Researcher: What surface does this minibinder cover on its target, a two-component system response regulator from Pseudomonadota?

The target sequence is: MTSDTINNKHRPAQVLLVEDNYGDILLTRRAFADAKISNDLHVAASGEEAVEMLYKKGAWENSPTPDLILLDLNLPGMSGQDVLKLIKQDDLLKKIPVVILSSSKADQDVVKSYNLHANGYVVKPVSLENFSEVVQKLEQFWFSLVVLPCPSADESDM

The 64-residue starting binder is: PNKWDRKIEKQYEKLKTISPGNLRTAPLDLLGIWLNAFNDPEFTPESRKLHDEVEKELFKKIRQ

Structure prediction before any mutation:
Amino acid sequence: MTSDTINNKHRPAQVLLVEDNYGDILLTRRAFADAKISNDLHVAASGEEAVEMLYKKGAWENSPTPDLILLDLNLPGMSGQDVLKLIKQDDLLKKIPVVILSSSKADQDVVKSYNLHANGYVVKPVSLENFSEVVQKLEQFWFSLVVLPCPSADESDM
Amino acid sequence: PNKWDRKIEKQYEKLKTISPGNLRTAPLDLLGIWLNAFNDPEFTPESRKLHDEVEKELFKKIRQ
């Protein structure tokens, strides 16, 4: 074992964005492109497409399992609530952290009323500056969100 | 204290009693508060500081 074995645990973070709004997709791509951690952003433009990617079906058979899911509730066809329900009922998928992109706080209450558990909610609309702040916060928690050991938190390493 | 302070303090109290097995979900709960709060004017600089302190305590416990 030499210099290239340790990085199996530090592969690019795999992020699935489930979002149909082109502007919100571009904002998210820009925020993750500017992020300090290495990441791959995958986009599903509908609930059905997200399900195919998560179950690695058809064109998505080689899709990686996400480390984090950003899920818009307002999707064409299969709703984001239905996608969330499917994720949380699956023994393997339910381990993946889900952050909901919602249009209002009322959307959050609807999700909670169905006993569906999300790991966080971001209320739209968001500016690039605000979404970059969200991405930076996700970076701080990243190793806690995935199975790998937490990094050192000593920012004052003098 | 405002609503964010109360939510953050509630998370801090949970950390005092949380089992090692439950420390895996605590980061997501604390992150969720921040995600909901960051654009709310009631999430004041003092509330942000409180959140930062609870984060530090959480990450100390995870590191053990």
């Amino acid at each position: 074992m030499t210099s290239d074995t340790i990085n199996n645990k530090h592969r690019p973070a795999q992020v699935l964005l489930v979002e149909d709004n082109y502007g919100d997709i571009l904002l998210t791509r820009r925020a993750f492109a500017d992020a300090k951690i290495s990441n791959d952003l995958h986009v599903a433009a509908s609930g059905e497409e997200a399900v195919e990617m998560l179950y690695k079906k058809g064109a998505w058979e080689n899709s990686p399992t996400p480390d984090l899911i950003l899920l818009d509730l307002n999707l064409p066809g299969m709703s984001g609530q239905d996608v969330l329900k499917l994720i949380k009922q699956d023994d393997l998928l339910k381990k993946i952290p889900v952050v909901i992109l919602s249009s209002s706080k009322a959307d959050q209450d609807v999700v909670k009323s169905y006993n569906l558990h999300a790991n966080g909610y971001v209320v739209k609309p968001v500016s690039l500056e605000n979404f970059s702040e969200v991405v930076q916060k996700l970076e701080q928690f990243w190793f806690s969100l995935v199975v790998l050991p937490c990094p050192s938190a000593d920012e004052s390493d003098m | 204290p405002n609503k964010w302070d109360r939510k953050i303090e509630k998370q801090y109290e949970k950390l005092k009693t949380i089992s090692p097995g439950n420390l895996r979900t605590a980061p997501l709960d604390l992150l969720g508060i921040w995600l909901n709060a960051f654009n709310d004017p009631e999430f004041t600089p003092e509330s942000r500081k409180l959140h930062d302190e609870v984060e530090k305590e959480l990450f100390k416990k995870i590191r053990q």

Modeller: It covers a largely hydrophobic patch where the target's strand residues V99 and G120 to V122 meet a helical face bearing V134, L138 and F141, bordered by the charged E133 and K137. The binder lays helix 2 across the patch, with helix 3 alongside. Every structure and every verdict on binding here comes from computation, not from measurement.

Researcher: Take each mutant against the incumbent, the best design so far. What does the binder swap G21K do?

Modeller: Predicted affinity falls sharply. G21, in helix 2, has no stable contact with the target, and with lysine there the model cannot place the binder reliably. The contacts don't explain the loss.

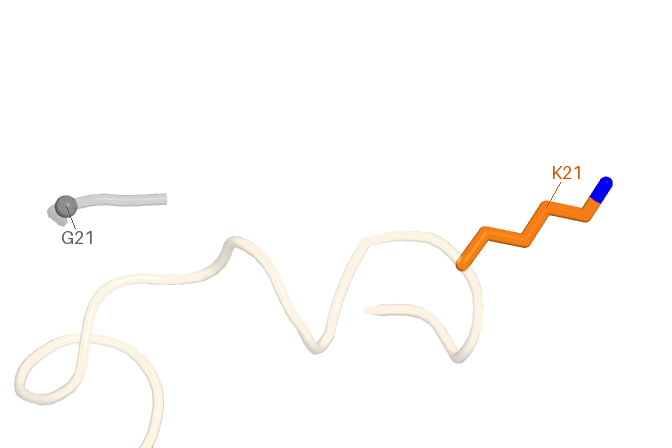
G21K overlaid on the incumbent's pose, with the old residue gray and the new orange; target residues, blue in close-ups, are too distant to appear. In every panel, a dashed line is a polar contact in that particular model; some don't hold up in repeat predictions, and the text doesn't count them.

Researcher: And G21K together with N39Q?

Modeller: That mutant is also a far poorer predicted binder. The binder's loop residue N39 only grazes target N130. Lengthening its amide side chain fails to rescue G21K, and the binder's placement is again uncertain.

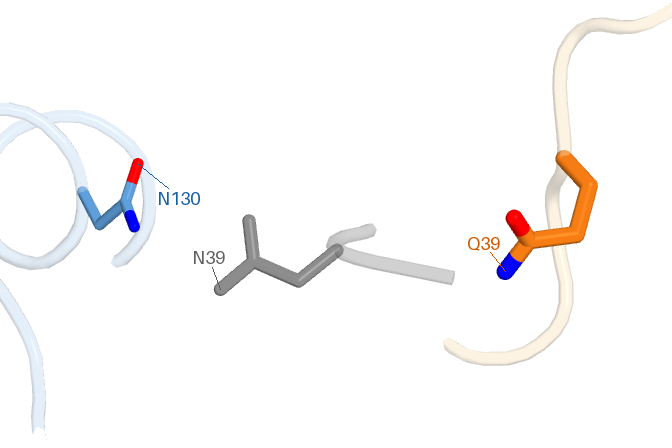
N39Q overlaid on the incumbent's pose, with target N130.

Researcher: What about L31W with H51D?

Modeller: It is less likely to bind, by the model. In helix 2, L31 nestles against target K137, L138 and F141, while H51 in helix 3 brushes K137. The mutant has no dependable pose. Tryptophan may be too bulky for the leucine's space, but either swap could be responsible.

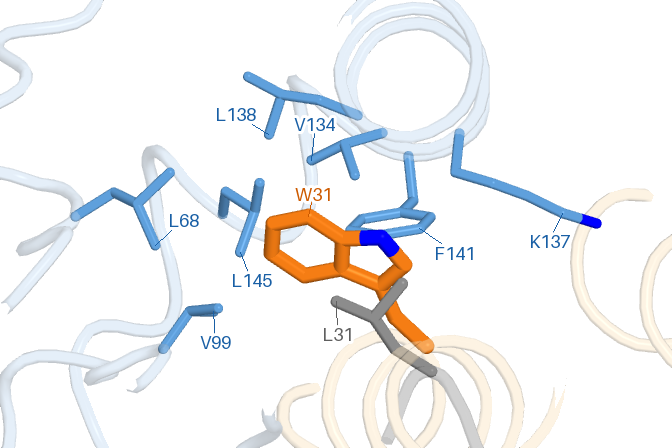
L31W among target L68, V99, V134, K137, L138, F141 and L145.

Researcher: How do F38M and E55R fare?

Modeller: Predicted affinity rises, and this mutant becomes the incumbent. In helix 2, M38 keeps the phenylalanine's contacts with target N130 and V134 and adds E133. In helix 3, E55 had a salt bridge to target K137. R55 puts a like charge near that lysine, but stays against target F141 and reaches Q140.

Meanwhile, binder D52 takes over the salt bridge, which may offset the charge reversal. Binder H51 gains target F141, and binder W34 loses target V134. Neither swap can be credited alone.

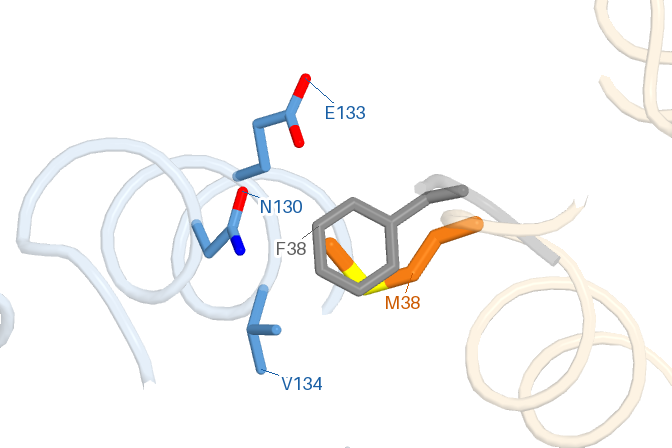
F38M beside target N130, E133 and V134.

Researcher: What does P27S do on that background?

Modeller: It gives a far better predicted binder and is carried forward. P27, in helix 2, rests against target S144, whereas serine hydrogen-bonds to it. Binder R24 gains a hydrogen bond to the backbone of target K95 and contact with L148, and binder I62 reaches target F143. The small hydroxyl plausibly suits this polar spot, and removing proline may also let the helix settle differently.

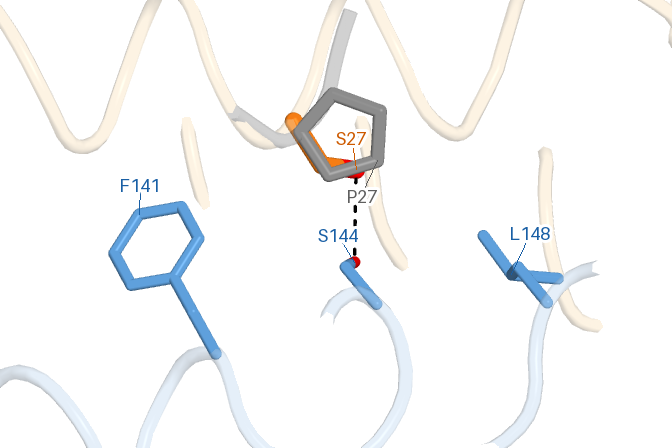
P27S with target F141, S144 and L148.

Researcher: What happens with D40N and H51W?

Modeller: Predicted affinity is about level, so the incumbent stays. Neutralizing D40, in the binder's loop, removes its salt bridge to target K105. W51 keeps the histidine's contact with target F141 and adds K137. Elsewhere, some packing is traded and binder R48 loses its salt bridge to target E133. Gains and losses may cancel.

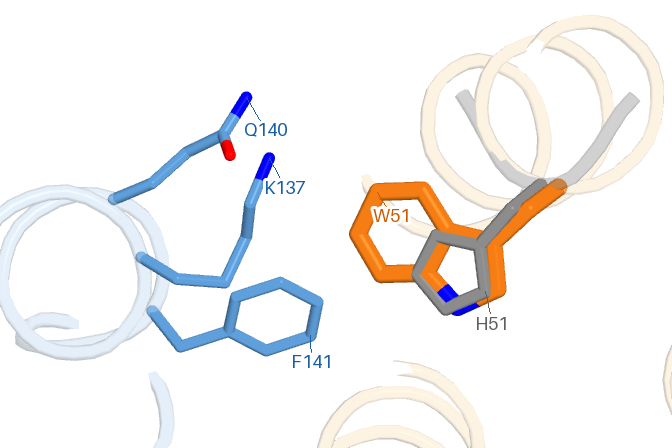
H51W beside target K137, Q140 and F141.

Researcher: And L35A with I62L?

Modeller: By the model, this mutant is much less likely to bind. L35, in helix 2, sits against target V99 and V122, while alanine only skims Y121 to V123. Binder N36 also loses its hydrogen bond to the backbone of target Y121. In helix 3, L62 keeps target L148 but loses F143. Underfilling the hydrophobic strand surface is a likely cause, though the swaps aren't separated.

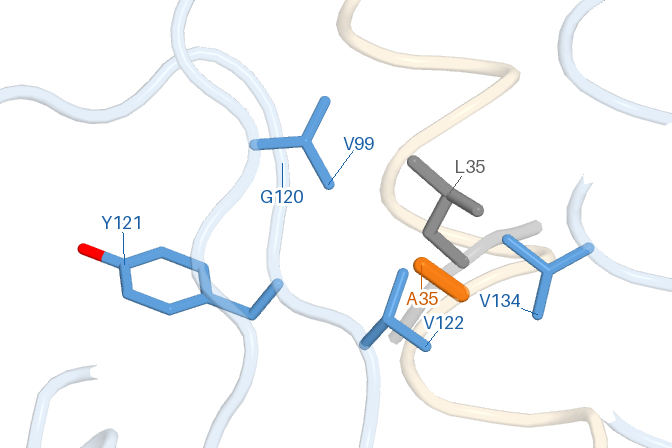
L35A with target V99, G120, Y121, V122 and V134.

Researcher: What comes of L28F and R48M?

Modeller: Predicted affinity drops steeply. L28, in helix 2, touches target P97, and phenylalanine extends that to N119 and L145. In helix 3, uncharged M48 cannot replace the arginine's salt bridge to target E133 and makes no lasting contact. Binder F59 and I62 also lose target F141 and F143, respectively. The lost charge pair or displacement by the larger ring could be to blame.

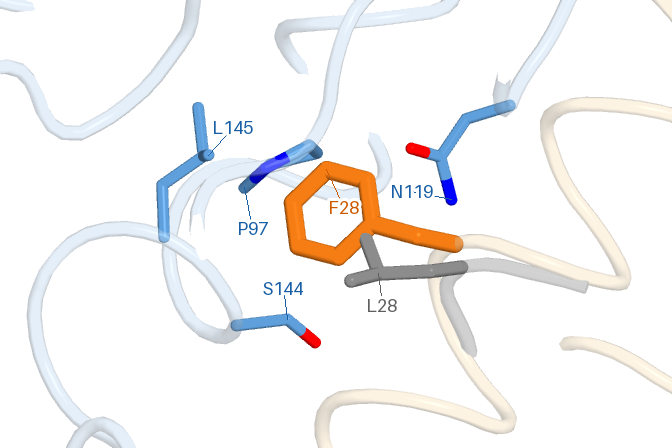
L28F near target P97, N119, S144 and L145.

Researcher: How about L31Y alone?

Modeller: It is a much poorer predicted binder. Tyrosine retains the leucine's contacts with target L138 and F141, adds K137 and hydrogen-bonds to the backbone of V134. Yet the salt bridge from binder R48 to target E133 disappears, as does packing of binder N36 and I62 against target Y121 and F143. A large ring here probably disturbs the surrounding fit, which would agree with the L31W mutant.

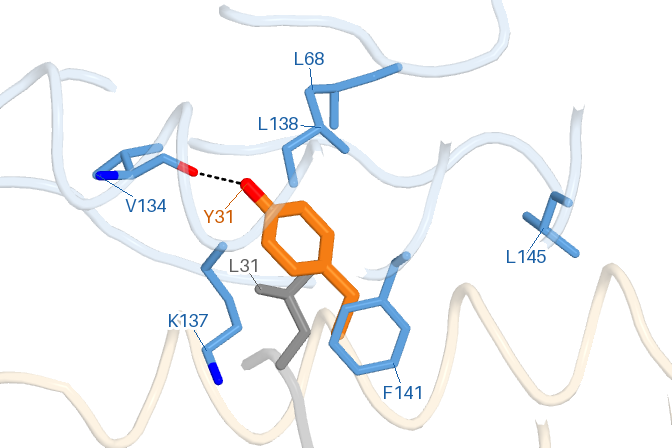
L31Y among target L68, V134, K137, L138, F141 and L145.

Researcher: What do R24L and L30Y do?

Modeller: They make binding far less likely, by the model. Both lie in helix 2. R24 hydrogen-bonds to the backbone of target K95 and S144 and lies along L148 and C150, while L30 meets target F141. A leucine side chain cannot make those bonds, but with no trustworthy pose and a simultaneous swap, that explanation is tentative.

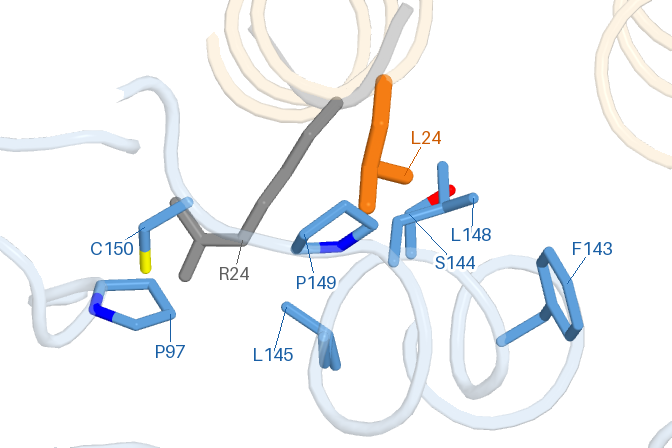
R24L overlaid on the incumbent's pose, with target P97, F143, S144, L145, L148, P149 and C150.

Researcher: And L28G paired with L35F?

Modeller: Predicted affinity falls a long way. G28 gives up the leucine's contact with target P97, and its backbone hydrogen-bonds to target Y121. F35 keeps target V99, loses V122 and spreads onto Y121, V123, V134 and L138. The binder shifts, losing the hydrogen bonds from its R24 to target K95 and from its S27 to target S144. Removing bulk at one point and adding it at another may tilt the helix, and glycine may also destabilize it.

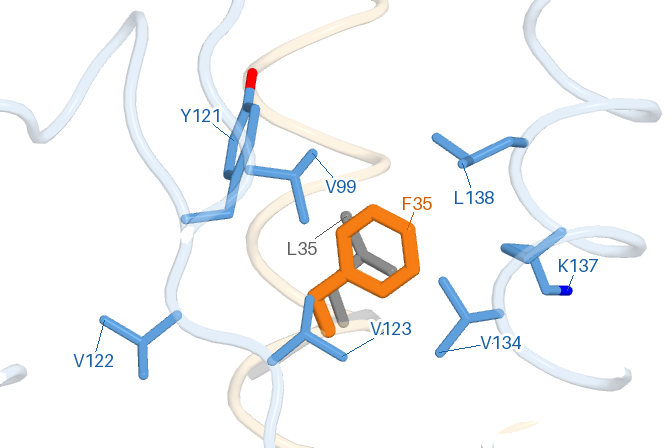
L35F with target V99, Y121, V122, V123, V134, K137 and L138.

Researcher: Where do G32R and I62E lead?

Modeller: To a poorer predicted binder. G32, in helix 2, lightly touches target N119 and G120, whereas arginine lies against N119 and hydrogen-bonds to its backbone. E62 keeps target L148 but trades F143 for a hydrogen bond to S144. Placing a charge beside hydrophobic residues may cost more than the new bonds return, though the arginine could contribute too.

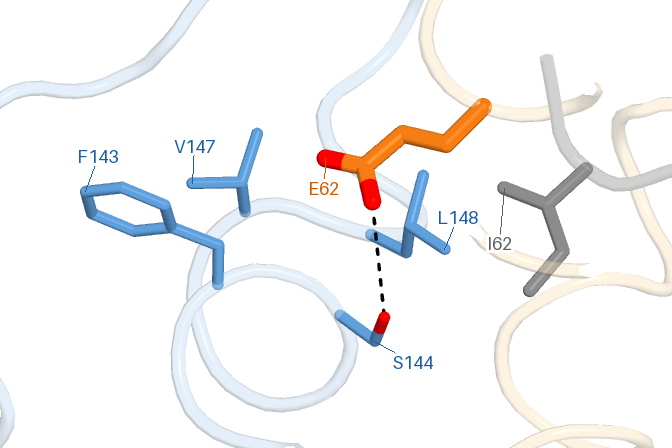
I62E beside target F143, S144, V147 and L148.

Researcher: What about M38F with N39Q?

Modeller: This is a better predicted binder, and it becomes the incumbent. The restored F38 keeps the methionine's contacts with target E133 and V134 and adds V122. N39 only brushed target V123, but the longer Q39 lies against it and hydrogen-bonds to its backbone. Binder W34 also regains target V134. Together the swaps appear to seat the end of helix 2 and its loop more closely on the target's strand.

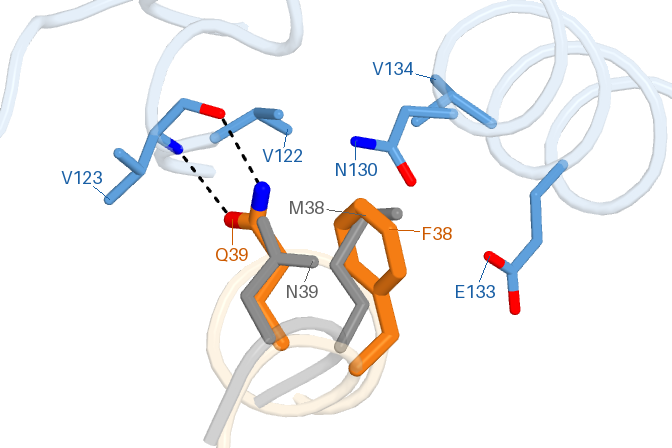
M38F and N39Q with target V122, V123, N130, E133 and V134.

Researcher: How does G21K fare now, combined with Q39G?

Modeller: Predicted affinity is essentially unchanged, and the incumbent stands. G21 grazes target E155, and K21 instead grazes P151 and D157. G39 loses the hold on target V123, and binder F38 loses target V122, but the backbone of binder N36 gains hydrogen bonds with target K105 and Y121, perhaps compensating. So Q39's bond is dispensable in this combination, and the earlier harm from G21K seems to depend on context.

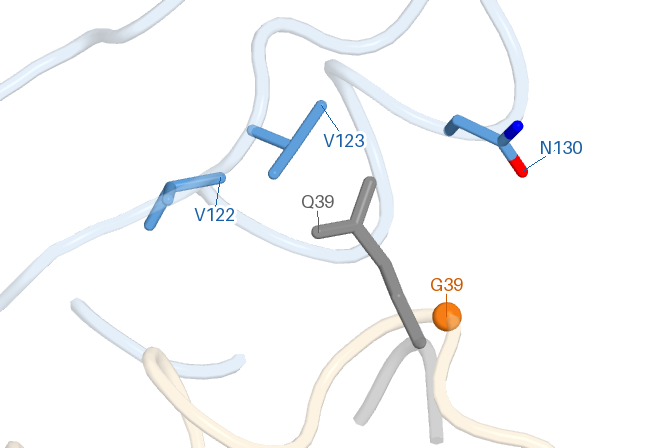
Q39G near target V122, V123 and N130.

Researcher: What happens with L30K and F59Y?

Modeller: The mutant is far less likely to bind, by the model. L30 in helix 2 and F59 in helix 3 both lean on target F141, and after the swaps no reliable placement emerges. Bringing an amine and a hydroxyl toward that nonpolar ring may be unfavorable, but their separate effects are unknown.

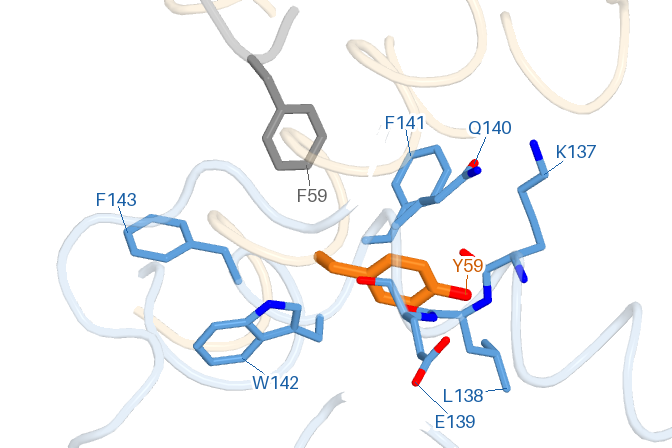
F59Y overlaid on the incumbent's pose, with target residues K137 through F143.

Researcher: And L35E with R48Q?

Modeller: Predicted affinity falls heavily. L35 covers target V99, G120 and V122, and R48 pairs with target E133. The model finds no convincing pose for the mutant. Glutamate would presumably bury a charge on a hydrophobic surface, while glutamine removes the charge needed for the salt bridge. Either could matter.

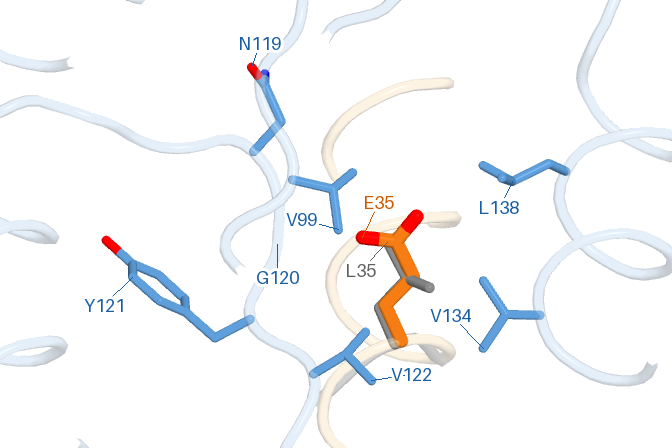
L35E overlaid on the incumbent's pose, with target V99, N119, G120, Y121, V122, V134 and L138.

Researcher: Which design is best overall?

Modeller: The incumbent carrying P27S, N39Q and E55R, with position 38 back to phenylalanine. It is a far better predicted binder than the start, and its interface is modelled with confidence.

Its sequence is: PNKWDRKIEKQYEKLKTISPGNLRTASLDLLGIWLNAFQDPEFTPESRKLHDEVRKELFKKIRQ

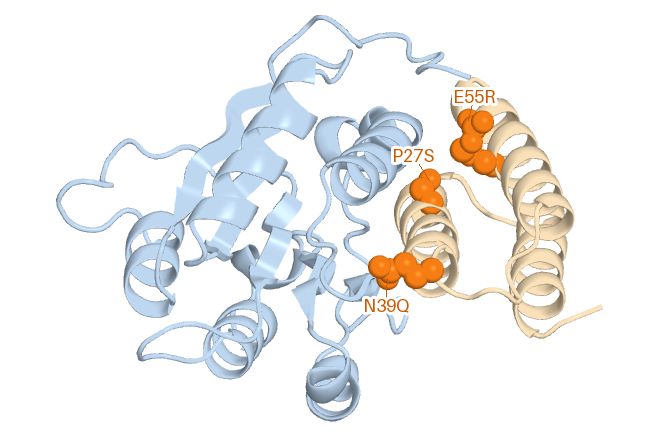
The final complex, with the target pale blue, the binder pale orange and side chains that differ from the start as orange spheres.

Researcher: So what does this target want from a binder?

Modeller: The predictions favor a helix 2 with closely sized hydrophobic side chains: L28 on target P97, L31 on target L138 and F141, and L35 on target V99 and V122. The binder's aromatic W34 and F38 cover target V134. Binder L30, H51, R55 and F59 surround target F141, and binder I62 meets target F143 and L148.

Around that core, they favor well-placed polar groups. The clearest case is serine at binder position 27, bonding to target S144. Binder R24, N36 and Q39 bond to the target's backbone, while binder R48 and D52 pair with target E133 and K137, though none of these is tested alone.

They disfavor large rings at binder position 31. With less certainty, because the swaps come in pairs, they also disfavor resizing L28 or L35, putting charge at 30, 35 or 62, and removing R24 or R48. Extra contacts at one position tend not to raise predicted affinity when the rest of the interface loosens.